# Tuning a minibinder against a UPF0102 protein

The target is the UPF0102 protein A2Y22_02445 from Eubacteriales, or possibly one domain of it. The binder is a 64-residue miniprotein.

Target sequence: MNKRKIGGEAEEVAAKYLESKGYKIVEKNYNCSFGEIDIIARKDGFFIFIEVKYRRDLSYGYPVEAVTYSKQKVIRKVATLYIKHKNLIFEKNFRFDVVGILGELEFPTISLIENAF

Starting design: DMVIIINVKGMSPEQIKANVAFVMEILFGSSSEKFLKYFKLNKDGELVITADKLKKLKKEIKKQ

The two are predicted to dock like this:
């Protein structure tokens, strides 16, 4: 199965889950020369940047990339550029969340980590 | 503060353990079901962790 197609499907699953939790999706797949942000949303007065992590295999020993400090720095940089580009400097509350999706996308299990970094 | 929410409604015990391990791997690079003990099940079918328990969890991970 094509990894990009699976990644897009996982992000759609995450977006629907987030909407069910009261998130209002602002944008998906924001890209710039420094990196990308999977989902951008609003909830409870926060402007939220969201990383989606997906693994199909239920084996808890199967590797998945952690959101390392290096990855966090990239996401923060891209978010800062997004904020400047969209004139959001007056927003007071920004947050970084992670959505974890495990299993088959037709019946996934979903975890939400608010303020992950 | 970080908040971790794992929806376990309708899951088998094996699926629950796998999800906890997955979340630990995402956050800390340390895949283990032993961290399940730090979580409590709420009335909405979600595993959640208190701020105090999360601090203890992070301290335990650093010992590894």
């Amino acid at each position: 199965m094509n990894k990009r197609k699976i990644g897009g499907e996982a992000e759609e699953v995450a977006a629907k889950y987030l909407e069910s939790k009261g998130y209002k999706i602002v944008e998906k797949n924001y890209n710039c020369s420094f990196g990308e942000i999977d989902i951008i949303a609003r909830k409870d007065g926060f402007f939220i940047f969201i990383e989606v992590k997906y693994r199909r295999d239920l084996s808890y020993g199967y590797p998945v990339e952690a959101v390392t400090y290096s990855k966090q720095k990239v996401i923060r940089k891209v978010a800062t550029l997004y904020i400047k580009h969209k004139n959001l400097i007056f927003e007071k509350n920004f947050r970084f969340d992670v959505v974890g999706i495990l299993g088959e996308l037709e019946f996934p299990t979903i975890s939400l980590i608010e303020n992950a970094f | 503060d970080m908040v971790i929410i794992i929806n376990v409604k309708g899951m088998s015990p094996e699926q629950i353990k796998a999800n906890v391990a997955f979340v630990m791997e995402i956050l800390f690079g340390s895949s283990s079901e032993k961290f399940l003990k730090y979580f409590k099940l709420n009335k909405d079918g979600e595993l959640v962790i208190t701020a105090d328990k999360l601090k203890k969890l992070k301290k335990e991970i650093k010992k590894q």

The binder's first strand lies alongside a target strand, with Val3, Ile5 and Asn7 making backbone hydrogen bonds to target Glu114, Leu112 and Ile110, respectively. Its first helix rests against the target's sheet and nearby loops, placing Phe22 among target Lys53, Tyr54, Arg55, Val64 and Gly100 to Leu102. Farther along the binder, Glu46 forms a salt bridge with target Lys21.

All structures and effects on binding here are a model's predictions, not measurements. Each mutant is made from, and compared with, the best design so far, called the reference.

## 1. I6M/L27F

In this model, I6M/L27F appears to leave the binder worse at binding the target. In the reference, strand residue Ile6 packs against target Ser111 and helix residue Leu27 against target Ile113. The mutant cannot be placed reliably, so its contacts are unknown. The longer methionine or bulkier phenylalanine may fit poorly, but their effects cannot be separated. Neither is kept.

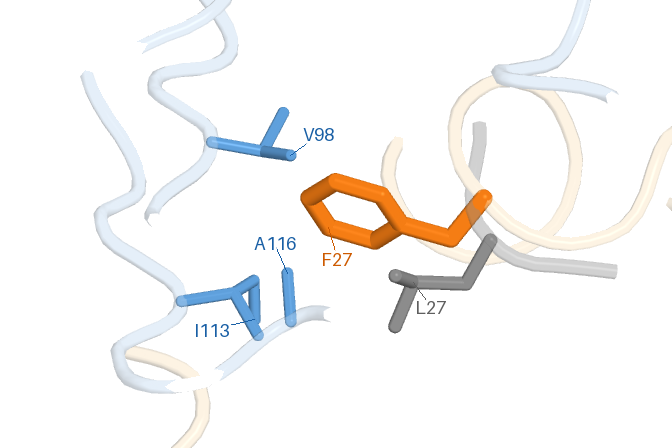
L27F beside target Val98, Ile113 and Ala116, with the old side chain gray, the new one orange and target residues blue. Here and below, any dashes link polar atoms that lie close in one sampled model; the text follows the consensus of the predictions, so the two can differ.

## 2. E33A

Upon E33A, the complex is predicted to form less readily. Glu33, in the binder's second helix, lies against target Tyr60. Alanine may be too short to preserve that contact, although the mutant's position is too uncertain to tell. Glu33 stays.

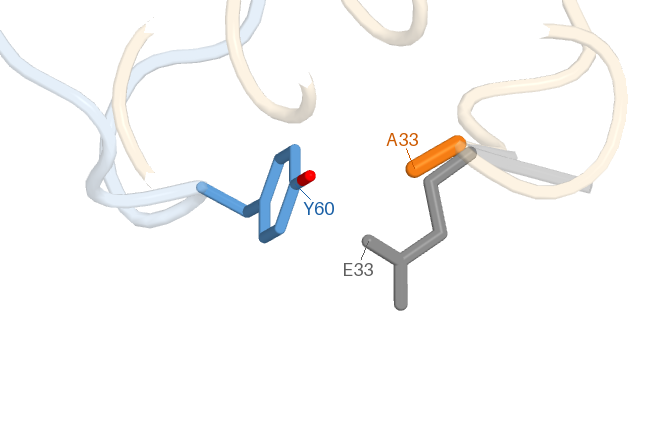
E33A near target Tyr60.

## 3. M11K

There is reason to expect that M11K makes binding much stronger. Met11, in the loop after the binder's first strand, packs against target Thr109. Lysine preserves that packing and adds hydrogen bonds to the backbone of target Phe107 and Pro108. Its amino group can donate to carbonyl oxygens, as methionine's side chain cannot, which probably anchors the loop. This mutant becomes the reference.

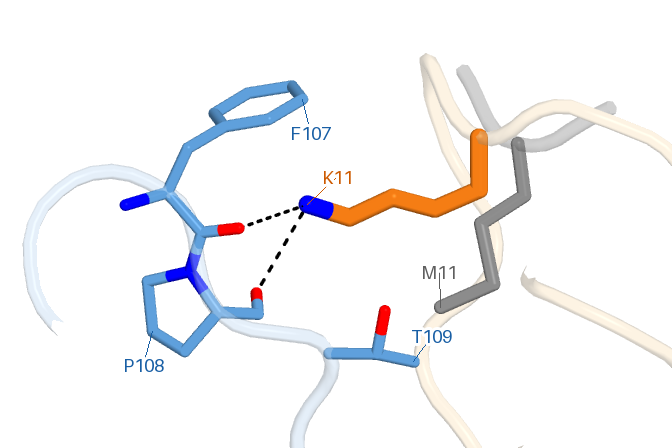
M11K beside target Phe107, Pro108 and Thr109.

## 4. E25F/L27S

With E25F/L27S in the first helix, modelled binding is about the same. Glu25 forms a salt bridge with target Arg55, touches Pro63 and Val64, and hydrogen-bonds to the Val64 backbone. Phenylalanine trades these interactions for packing on target Tyr62 and Val64. Ser27 only grazes target Ile113, which binder Ile26 now contacts. Gains and losses may cancel, and the reference stands.

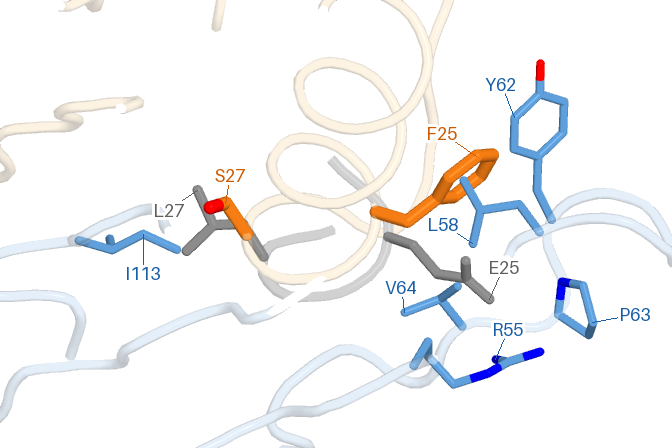
E25F/L27S with target Arg55, Tyr62, Val64 and Ile113.

## 5. I5L

Upon I5L, the complex is predicted to form about as readily as before. Both isomers pack against target Leu112 and pair with its backbone. This strand position seems to accept either hydrophobic shape, and Ile5 is retained.

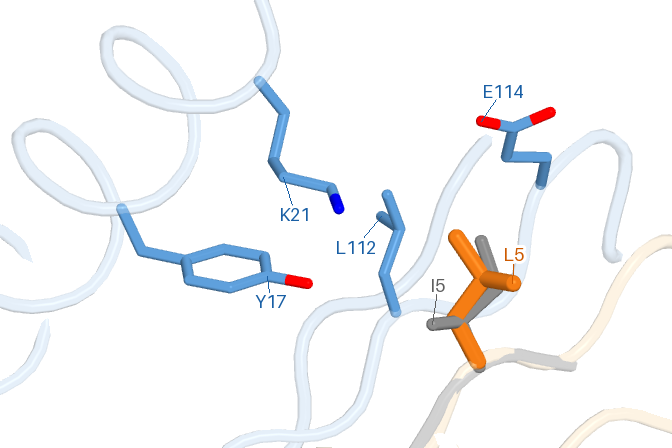
I5L near target Tyr17, Lys21, Leu112 and Glu114.

## 6. F22W

There is reason to expect that F22W makes binding much weaker. Phe22 fills the pocket formed by target Lys53 to Arg55, Val64 and Gly100 to Leu102. With tryptophan, the model finds no dependable arrangement of the complex. The larger double ring is probably too big for the site, so aromatic character alone seems insufficient. The change is rejected.

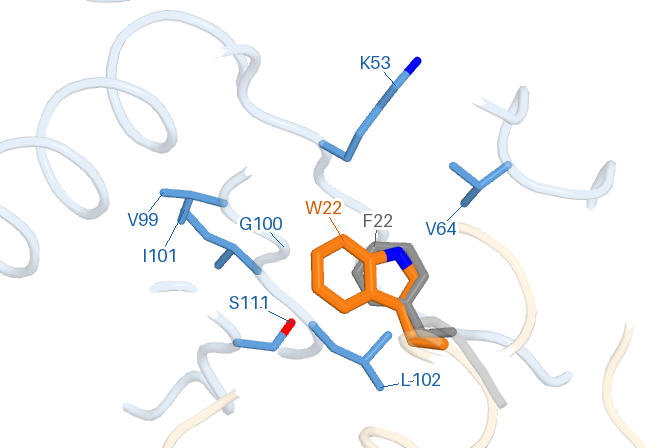
F22W, laid onto the reference's pose, among target Lys53, Val64, Gly100 and Leu102.

## 7. G10P/V23D

In this model, G10P/V23D appears to leave the binder much worse at binding. Loop position 10 has no lasting target contact with either residue. In the helix, Asp23 keeps valine's contact with target Ile113 and adds a hydrogen bond to Ser111, but binder Lys11 loses its bonds to the target backbone. Proline may distort the Lys11 loop, or the carboxylate may be costly beside a hydrophobic side chain. Both changes are discarded.

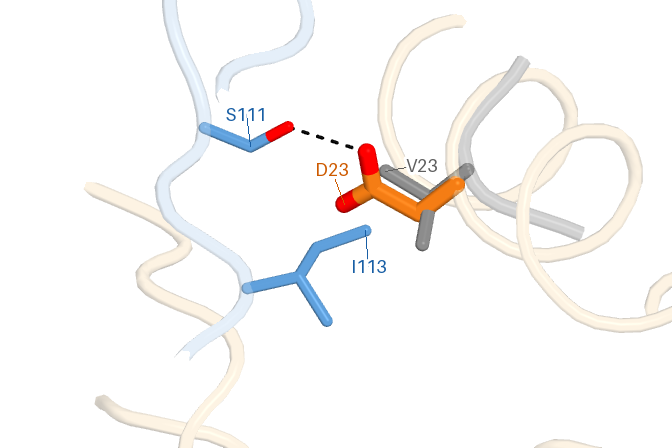
V23D beside target Ser111 and Ile113.

## 8. G29K

Upon G29K, the complex is predicted to form more readily. Gly29, in the loop after the first helix, hardly reaches target Ala66, whereas lysine packs against it. Binder Asn19 also gains a hydrogen bond to the backbone of target Thr109. Lysine's hydrocarbon stem plausibly covers surface that glycine leaves open. This mutant is the new reference.

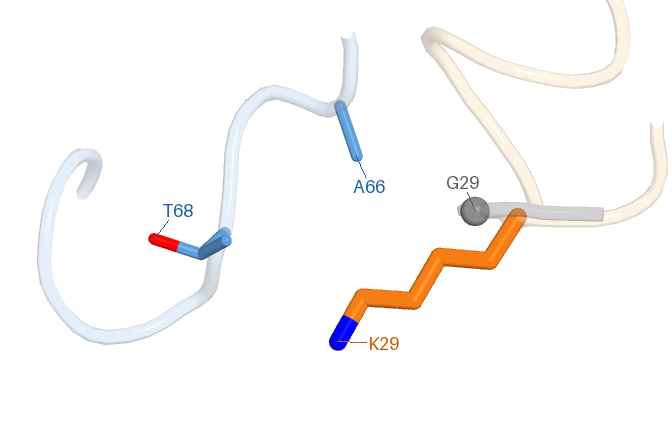
G29K near target Ala66 and Thr68.

## 9. D1N/N7D

There is reason to expect that D1N/N7D makes binding stronger. The binder's terminal residue still only brushes target Glu114 and Asn115, and position 7 still pairs with the backbone of target Ile110. Binder Asn19 loses its bond to the target Thr109 backbone. These contacts do not explain the gain, though moving a negative charge away from Glu114 could help. Both changes are carried forward.

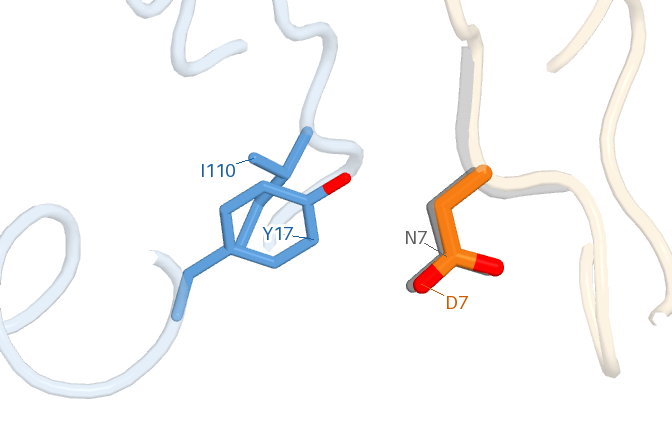
N7D near target Tyr17 and Ile110.

## 10. L27Q/E46S

In this model, L27Q/E46S appears to weaken binding. Gln27 keeps leucine's contact with target Ile113 and adds a hydrogen bond to the Ala116 backbone. Ser46, in the binder's third strand, loses glutamate's salt bridge to target Lys21. That loss may outweigh the new bond, although the pair does not isolate it. Neither change is kept.

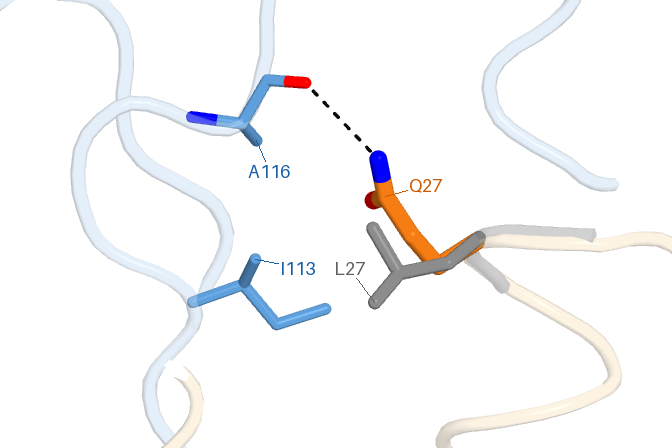
L27Q beside target Ile113 and Ala116.

## 11. A18Y/F22E

Upon A18Y/F22E, the complex is predicted to form far less readily. Tyr18, in the first helix, keeps alanine's contact with target Leu58 and hydrogen-bonds to its backbone, while binder Asn19 gains a bond to target Thr109. Glu22 forms a salt bridge with target Arg55 but gives up the ring's extensive packing. The new polar contacts probably cannot compensate for a vacated pocket. The reference stands.

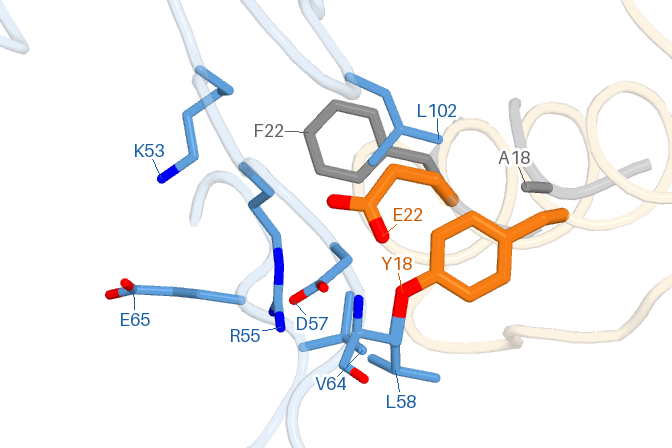
A18Y/F22E among target Lys53, Arg55, Leu58 and Leu102.

## 12. V3K

There is reason to expect that V3K makes binding neither stronger nor weaker. Like valine, lysine pairs with the backbone of target Glu114 and packs against that residue. No salt bridge appears despite the opposite charges, suggesting that this strand position contributes mainly through its backbone. Val3 stays.

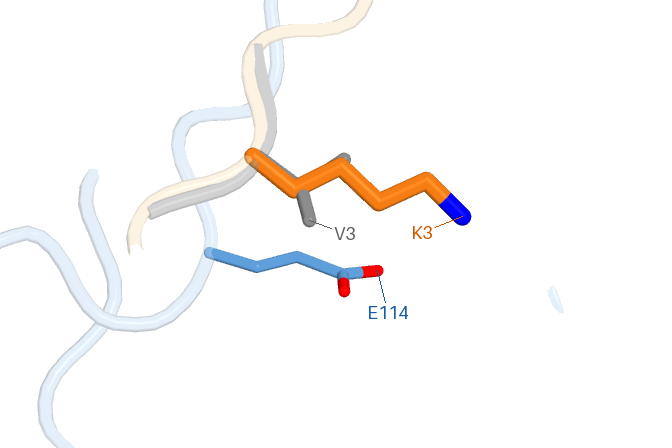
V3K beside target Glu114.

## 13. E25A/S30D

In this model, E25A/S30D appears to leave the binder better at binding. In the current reference, Glu25 no longer bridges to target Arg55 and simply packs on Val64, as alanine also does. Loop position 30 makes no persistent target contact before or after. Binder Asn19 regains its bond to the target Thr109 backbone, while binder Ala18 leaves target Leu58. Alanine may stabilize the helix, but the contacts offer no clear explanation. The pair joins the reference.

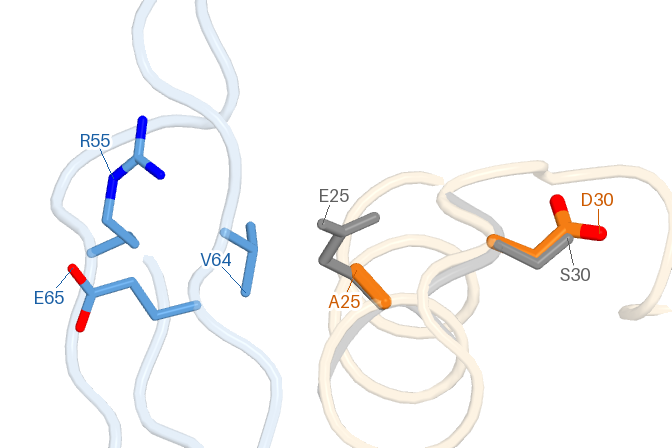
E25A/S30D with target Arg55, Val64 and Glu65.

## 14. F22E/V23S

Upon F22E/V23S, the complex is predicted to form much less readily. Glu22 again bridges to target Arg55, but retains only Val64 and Leu102 as packing partners. Ser23 hydrogen-bonds to target Ser111, which valine only skims. Binder Asn19 shifts its bond from target Thr109 to Ile110 and binder Ile26 reaches target Val64, while the binder's first strand loses packing on target Ser111 and Glu114. As in mutant 11, removing the ring is the likely cause. Both changes are rejected.

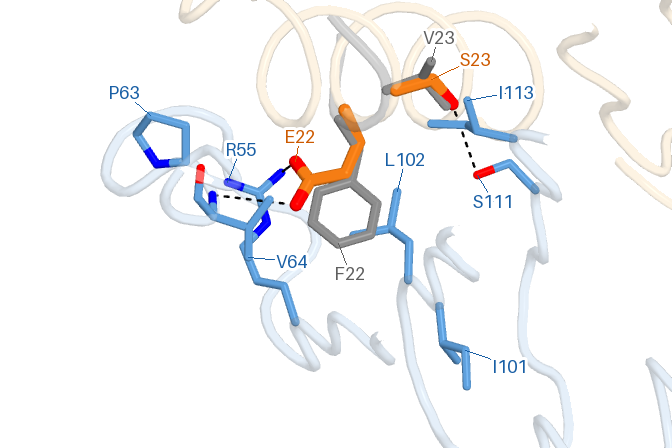
F22E/V23S with target Arg55, Val64, Leu102 and Ser111.

## 15. F22K/A25E

There is reason to expect that F22K/A25E makes binding far weaker. Lys22 exchanges the ring's pocket contacts for glancing ones with target Leu58 and Leu102, and Glu25 sits more loosely on target Val64 than alanine does. Binder Ile26 loses its packing on target Lys53 and its backbone bond to Val67, and binder Lys29 leaves target Ala66. This end of the helix seems to lift away, perhaps because a positive charge suits a pocket bordered by Lys53 and Arg55 poorly. Neither change is kept.

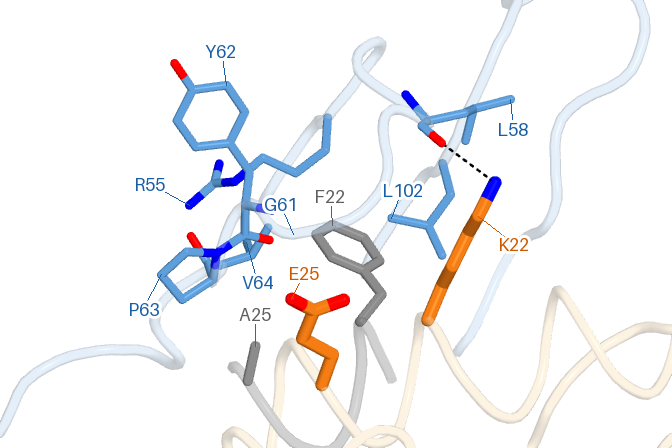
F22K/A25E near target Arg55, Leu58, Val64 and Leu102.

## 16. D7S

In this model, D7S appears to leave the binder worse at binding. The backbone bond to target Ile110 survives, but binder Ile6 loses its packing on target Ser111, and binder Asn19 its bond to the target Thr109 backbone. Aspartate may help position the end of the strand, although no direct side-chain contact shows how. Asp7 stays.

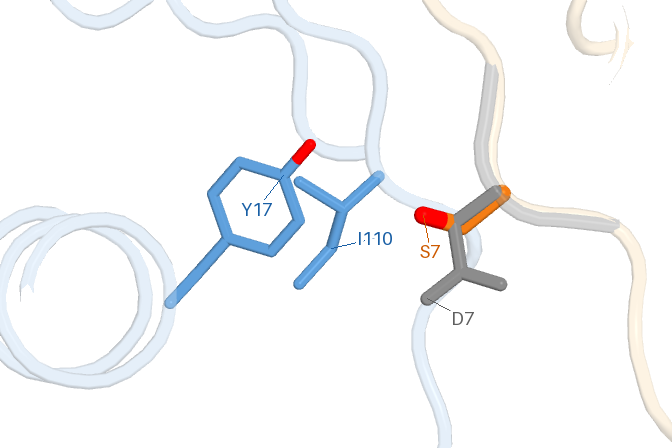
D7S near target Tyr17 and Ile110.

## 17. N19A

Upon N19A, the complex is predicted to form more readily. Asn19, in the first helix, packs on target Thr109 and hydrogen-bonds to its backbone, whereas alanine keeps only the packing. Alanine favors helices and has no amide to strip of water, which may more than repay the lost bond. This mutant becomes the reference.

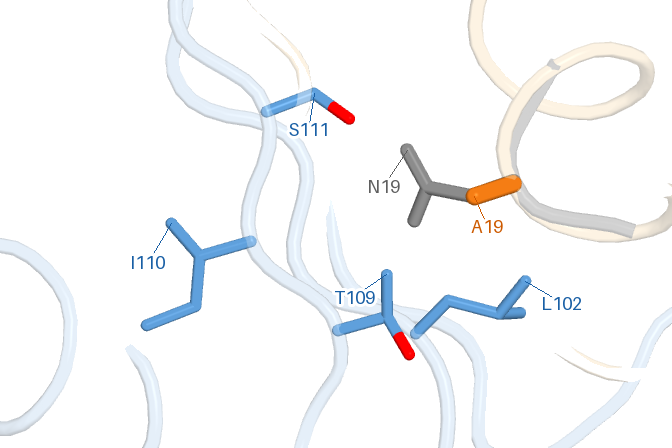
N19A beside target Leu102, Thr109, Ile110 and Ser111.

## 18. N1T/K29R

There is reason to expect that N1T/K29R leaves binding about the same. Thr1, like asparagine, makes only passing contact with target Glu114 and Asn115. Arg29 packs on target Ala66 as lysine does, so either long side chain seems to serve. The reference is unchanged.

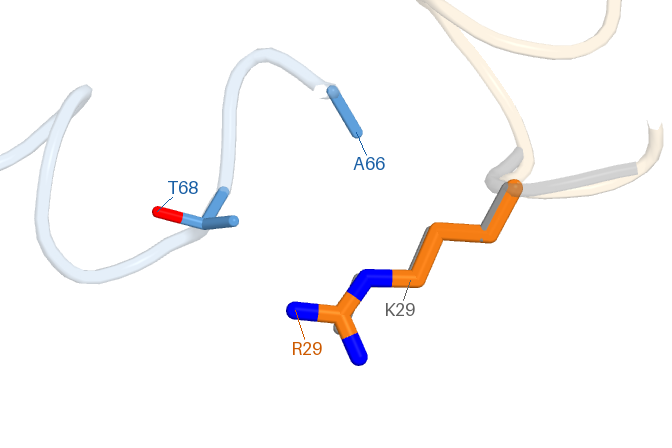
K29R near target Ala66 and Thr68.

## What the predictions favor

The best design is mutant 17, which carries D1N/N7D/M11K/N19A/E25A/K29/S30D side-chain choices, the lysine at 29 coming from G29K. It is predicted to bind far better than the starting design, with a confidently modelled interface.

Final design: NMVIIIDVKGKSPEQIKAAVAFVMAILFKDSSEKFLKYFKLNKDGELVITADKLKKLKKEIKKQ

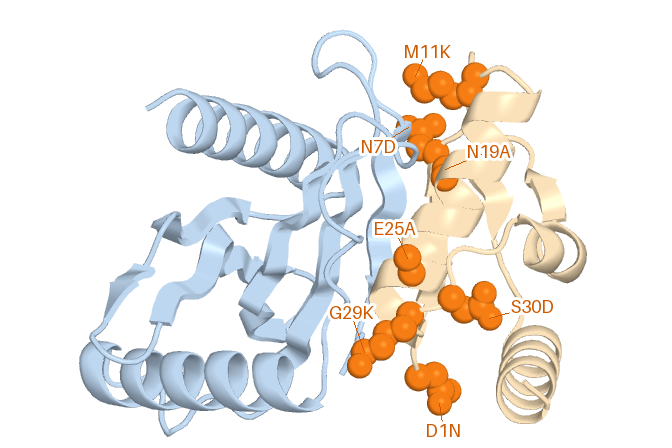
The final complex, with the target pale blue, the binder pale orange and side chains that differ from the start as orange spheres.

The predictions favor a binder that pairs a strand with target Ile110 to Glu114 and sets a phenylalanine, here Phe22, into the pocket beside target Gly100. Tryptophan fares badly there, as does every mutant with a charge at that position. Binder Ile26 and Leu27 extend the hydrophobic surface, while strand positions 3 and 5 tolerate the substitutions tried.

Around this core, the model prefers lysine at binder position 11 to reach the target's loop backbone, alanine at 19 against target Thr109, and lysine or arginine at 29 against target Ala66. Aspartate is preferred to serine at 7. Asn1, Ala25 and Asp30 arrive in favorable pairs, so their individual value is unknown. Glu33 and Glu46 are prudent to keep, as are Gly10 and Val23, though only Glu33 is tested alone. Above all, the predictions argue against sacrificing a well-filled pocket for an extra hydrogen bond or salt bridge.